An arginine on a loop of the target, flanked by a glutamate, offers a binder both a positive charge and a long side chain to lie against. The target is an (S)-ureidoglycine aminohydrolase cupin domain-containing protein from Hyphomicrobiales, and the binder is a nanobody. All structures and effects on binding are computed, not measured, and may be mistaken.

Target sequence: MQTNLLTFSLEGVAPRLDAPGERRLAGDPQFRIWNLERAADGRVASGVWETTPGKWRSIYAGKWEFCTIVSGSLTITEDDQEPVVYRVGDSFVIRDGFQGTWEAEEITRKHYVVHLAAPA

Starting nanobody: QVKLEESGGGSVQTGGSLRLTCAASGRTSSIKVVGWFRQAPGKEREFVSGINFGFELTGYADSVKGRFTISRDNAKNTVDLQMNSLKPEDTAIYYCAASYWDISPGAEEGYAYWGQGTQVTVSS

Modelled complex:
């Protein structure tokens, strides 16, 4: 049955496995990503992301992301700024141009909406 | 370190097809995005197509949408660009590039590794 309402559910959905690779700063964080929705001609993705503990660098180039923490906690520090700790129920946006670090001290899960800018 | 090598370039007539391959070697597990760029004589290098592996999203420049298809082969560590319905305006040196940042494929400034380029020439 096809509908225009999508409920997030991980049942029967295999995650994509990933890790920060060369971006890693500490620990051995391992990512699980369930891409549940694709929209806007492939420019929007939405789903569930999860990490084990660790720290890594991130940059946003052509990328905008809305996040809500659903379990655990996540510390995000933009370069030259104070760290911000996000806990369950907190929401935030990371805009194009962000450069900084992400750190999880426990298994952390978030819901996300990501937009990737179209090339000119 | 990551090394990128392009292959599959050459000459074709208008309306023809070519398939470019970007082969990666070295620490390929760190690659998060692969992009194809091109530079025609006297012009700035421009984005053609790319894949963001994390979100499994592909992007295409407007000028190539519907004619070019990008695909990935994890087993061979290759990313291919199938170029159909080629036009003289597609004549350029085509470069493969890769990033260990999880960024938009079109964000040229975020690419750390670049191939040497392969020539594509489309005649009338």
């Amino acid at each position: 049955m096809q509908t225009n309402l999508l409920t997030f559910s991980l049942e029967g959905v295999a995650p994509r496995l990933d890790a920060p690779g060369e971006r890693r700063l500490a620990g051995d964080p391992q990512f699980r990503i369930w891409n549940l929705e694709r929209a806007a001609d492939g420019r929007v993705a939405s789903g569930v992301w999860e990490t084990t503990p660790g720290k890594w660098r991130s940059i946003y180039a052509g990328k905008w992301e809305f996040c809500t923490i659903v379990s655990g906690s996540l510390t995000i520090t933009e370069d030259d700024q104070e760290p911000v700790v996000y806990r369950v129920g907190d929401s935030f946006v990371i805009r194009d141009g962000f450069q900084g670090t992400w750190e999880a001290e426990e298994i952390t899960r978030k819901h996300y909406v990501v937009h990737l800018a179209a090339p000119a | 370190q990551v090394k990128l090598e392009e292959s599959g370039g050459g000459s074709v007539q208008t309306g023809g097809s070519l398939r470019l391959t970007c082969a990666a070697s070295g620490r390929t597990s760190s690659i998060k995005v692969v992009g194809w760029f091109r530079q025609a004589p006297g012009k700035e290098r421009e984005f053609v197509s790319g894949i963001n592996f994390g979100f499994e999203l592909t992007g295409y420049a407007d000028s190539v949408k519907g004619r070019f298809t990008i695909s990935r082969d994890n087993a061979k560590n290759t990313v291919d660009l199938q170029m159909n319905s080629l036009k003289p305006e597609d004549t350029a040196i085509y470069y493969c590039a890769a990033s260990y940042w999880d960024i938009s494929p079109g964000a040229e400034e975020g690419y750390a590794y670049w191939g040497q380029g392969t020539q594509v020439t489309v005649s009338s």

Numbering is sequential along each chain and follows no antibody scheme. The loop arginine, Arg23, meets the nanobody's CDR3, while CDR2 lies over strands bearing the target's Arg16, Arg38, Val114 and Leu116. Each mutant is compared with the working design, the best so far, which is initially the starting nanobody. Replacements always refer to the binder.

Gly54Ala, in CDR2, is predicted to be harmless, with no gain to carry forward. Alanine keeps the backbone hydrogen bond to the target's Asn35, and its methyl group finds no new partner.

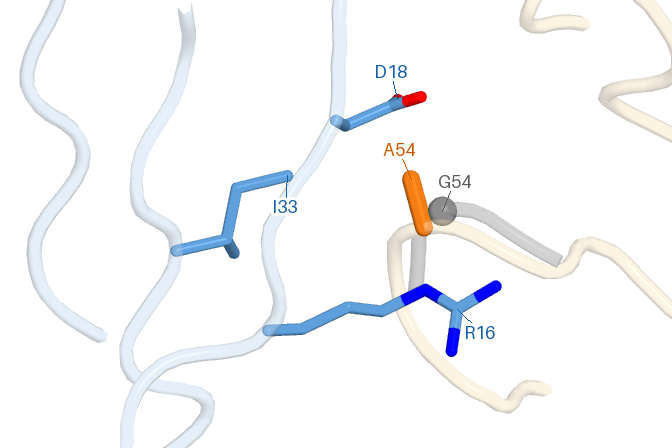
Gly54Ala near Arg16, Asp18 and Ile33, with the old side chain gray, the new one orange and target residues blue. Throughout, dashed lines are the polar contacts of just the one model drawn; some don't hold up in repeat predictions, and the text doesn't count them.

Leu57Arg, also in CDR2, is expected to reduce affinity and is dropped. Leucine rests against the target's Arg38, Gly42 and Leu116. Arginine keeps the last two contacts but brings its charge close to the target's Arg43, so repulsion is a plausible cause.

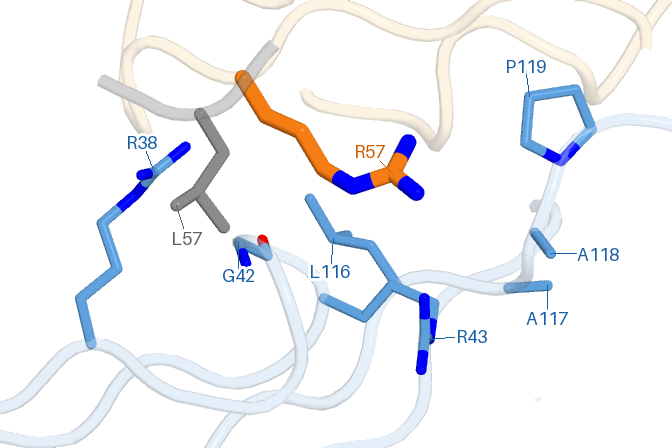
Leu57Arg beside Arg38, Gly42, Arg43 and Leu116.

With Glu56Gly, predicted affinity is lower, and the glutamate stays. This CDR2 residue lies against the target's Arg16 and holds Arg38 through a salt bridge and a backbone hydrogen bond. Glycine only grazes Arg38. Removing an acid from this basic patch, or loosening the backbone, could explain the decline.

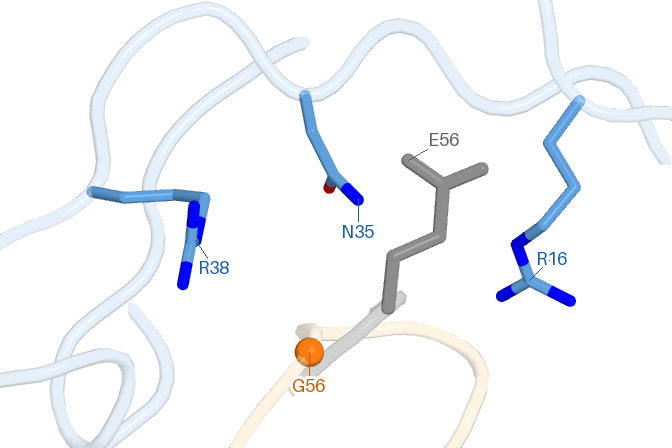
Glu56Gly with Arg16, Asn35 and Arg38.

The neighboring replacement Phe55Ile is disfavored by the calculation and is not kept. The phenyl ring touches the target's Ala45, Lys63, Tyr112 and Val114. Isoleucine retains Ala45 and adds Leu116 but loses the rest, suggesting that a short, branched side chain covers this largely nonpolar surface less well.

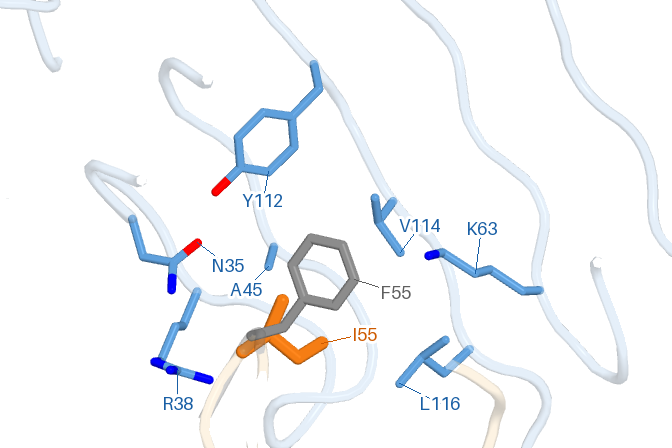
Phe55Ile among Ala45, Lys63, Tyr112, Val114 and Leu116.

The mutant combining Glu56Asp with the CDR3 replacement Tyr113His is expected to enhance affinity and becomes the working design. Aspartate keeps the backbone bond to Arg38 without the salt bridge, and histidine gives up the tyrosine's hydrogen bond to the target's Glu22. Elsewhere, the binder's Arg27 gains a salt bridge to Glu22, while its Asp102 loses one to Lys63. These exchanges do not clearly explain the gain, and neither replacement can be credited alone.

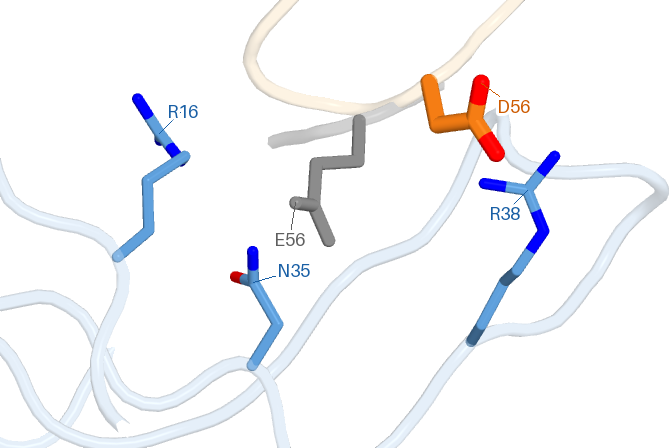
Glu56Asp with Arg16, Asn35 and Arg38.

Trp101Leu, in CDR3, is predicted to be harmful and is set aside. Tryptophan spans the target's Arg23, Ser58 and Ile59. Leucine misses Ser58 and offers no polar interaction in return, which may account for the loss.

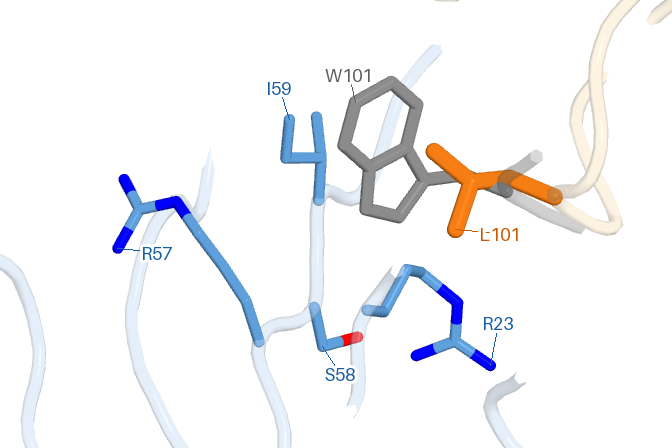
Trp101Leu beside Arg23, Ser58 and Ile59.

Arg27Val in CDR1 and Gly54Leu together lower predicted affinity, so neither is retained. Valine abandons the salt bridge to the target's Glu22, whereas leucine adds contacts with Arg16, Asp18 and Ile33. The missing charge pair may outweigh these additions, but the two effects cannot be separated.

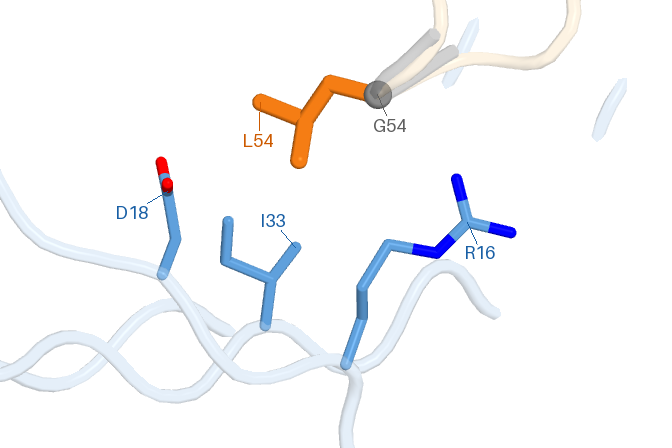
Gly54Leu near Arg16, Asp18 and Ile33.

Phe55Leu is expected to reduce affinity, and phenylalanine remains. In the working design the ring covers the target's Ala45, Val114 and Leu116; leucine reaches only Leu116. As with isoleucine, hydrophobicity without the broad ring appears insufficient.

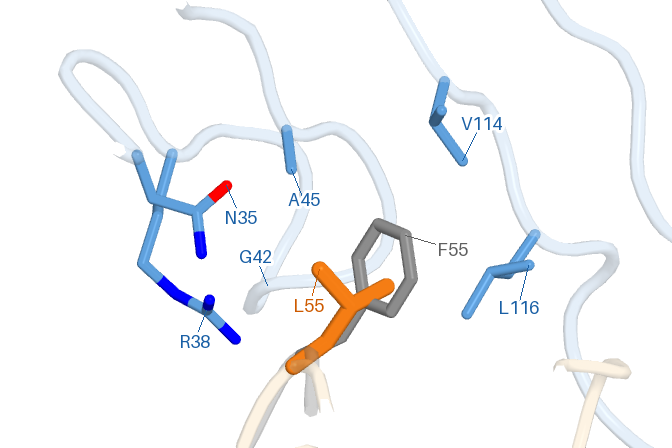
Phe55Leu with Ala45, Val114 and Leu116.

For Ile103Trp, in CDR3, predicted affinity is far lower, and the mutant is discarded. Isoleucine sits against the target's Ala61. With tryptophan the nanobody cannot be placed reliably, so new contacts are unknown, although the indole may simply be too bulky.

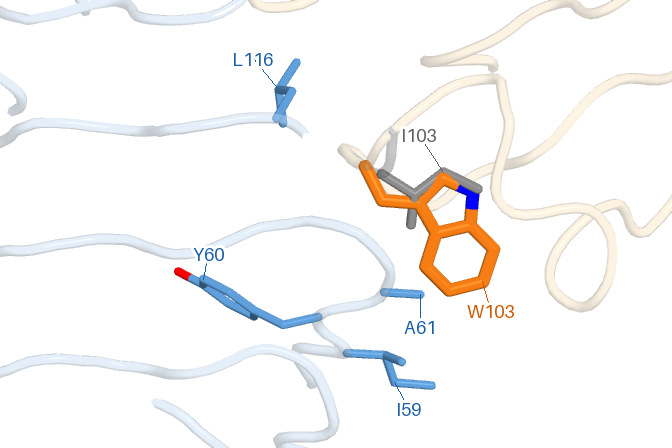
Ile103Trp near Ile59, Tyr60, Ala61 and Leu116.

Glu109Arg, further along CDR3, is favored by the calculation and joins the working design. Both side chains touch the target's Ala61, but glutamate lies near the like-charged Asp96, with which arginine forms a salt bridge. Turning repulsion into attraction is the likely benefit.

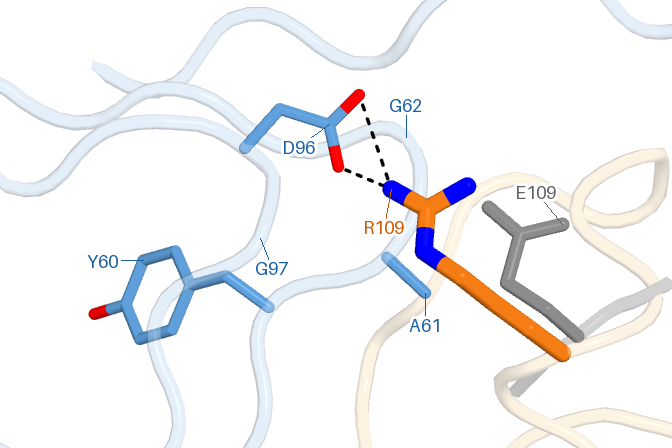
Glu109Arg beside Ala61 and Asp96.

Pro105Leu, also in CDR3, leaves predicted affinity about the same and is not adopted. Either residue leans on the target's Pro119, so this nonpolar contact does not seem to require the proline ring.

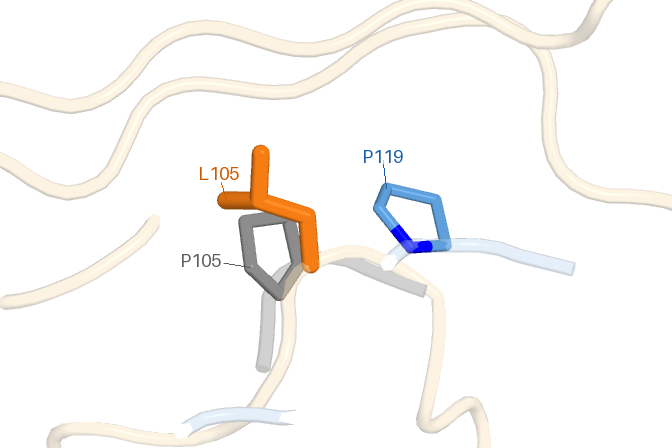
Pro105Leu next to Pro119.

Gly54Glu is predicted to be neutral, and glycine stays. Where glycine only brushes the target's Arg16 and Asn35, glutamate forms a salt bridge with Arg16 but also approaches Asp18. Attraction and repulsion may cancel.

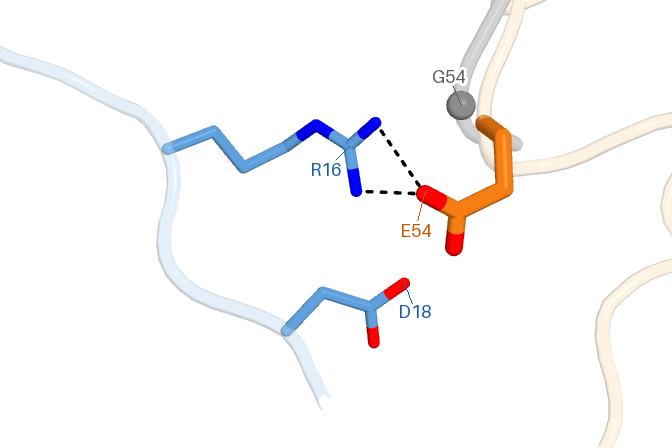
Gly54Glu with Arg16 and Asp18.

Trp101Asp is predicted to be helpful and is carried into the working design. Despite its small size, aspartate preserves contact with the target's Ser58 and Ile59, pairs its charge with Arg23 and hydrogen bonds to the Ile59 backbone. Taken with the leucine result, this suggests that well-placed polar interactions are worth more here than hydrophobic bulk.

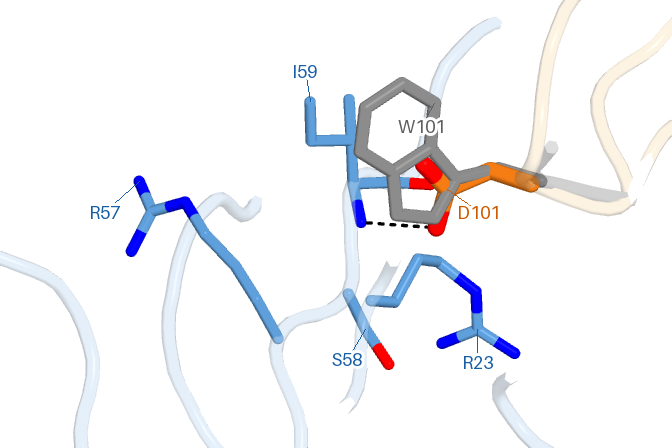
Trp101Asp beside Arg23, Ser58 and Ile59.

Phe55Tyr combined with Ser104Gly in CDR3 is expected to leave affinity essentially unchanged, and the working design stands. Tyrosine keeps the aromatic cover over the target's Ala45, Val114 and Leu116. Glycine loses serine's contacts with Ala117 but keeps the backbone bond to Ala61 and adds one to Gly62. Both may be tolerated, or their effects may offset each other.

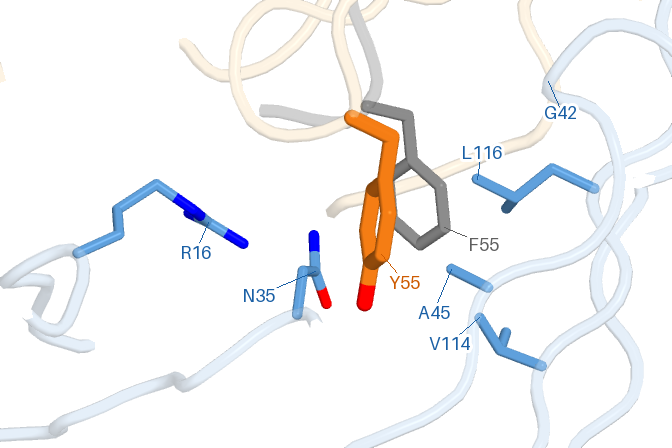
Phe55Tyr with Ala45, Val114 and Leu116.

Ile103Phe with Ser104Asp is disfavored by the calculation and is not kept. Phenylalanine still touches the target's Ala61. Aspartate gains a salt bridge to Arg43 but loses serine's hydrogen bond to the Ala117 backbone, and the binder's Asp101 no longer pairs with Arg23. That disruption may explain the decline, though either replacement could be responsible.

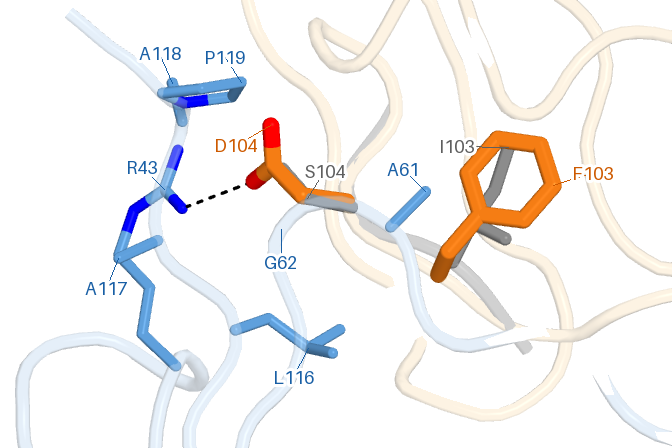
Ile103Phe and Ser104Asp near Arg43, Ala61, Gly62 and Ala117.

The best design overall carries Glu56Asp, Trp101Asp, Glu109Arg and Tyr113His. Its predicted affinity is far higher than that of the starting nanobody, and its interface is modelled with confidence.

Final nanobody: QVKLEESGGGSVQTGGSLRLTCAASGRTSSIKVVGWFRQAPGKEREFVSGINFGFDLTGYADSVKGRFTISRDNAKNTVDLQMNSLKPEDTAIYYCAASYDDISPGAERGYAHWGQGTQVTVSS

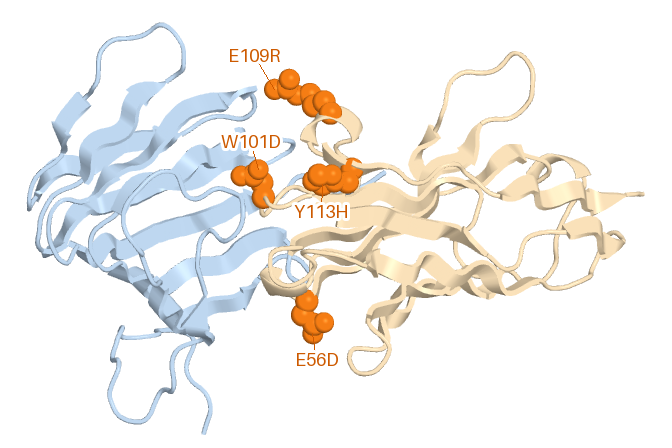
The final complex, with the target pale blue, the binder pale orange and side chains that differ from the start as orange spheres.

Against this target, the predictions favor an aromatic anchor surrounded by matched charges. Binder position 55 is best served by a ring over the target's Ala45, Val114 and Leu116, and position 101 by an aspartate that engages Arg23 and the Ile59 backbone. An acid suits position 56, beside Arg38, though a salt bridge there is not required. Arginine is preferred to glutamate at 109, near Asp96, but that bridge does not persist in the final model. In CDR1, the binder's Arg27 and Lys32 pair with the target's Glu22 and Asp18. Along the target's Ala61, the calculations support isoleucine at 103 and a small residue bonding through its backbone at 104, while positions 54 and 105 allow some variation. They argue against leucine or isoleucine at 55, glycine at 56, arginine at 57 near Arg43, leucine at 101 and, most strongly, tryptophan at 103.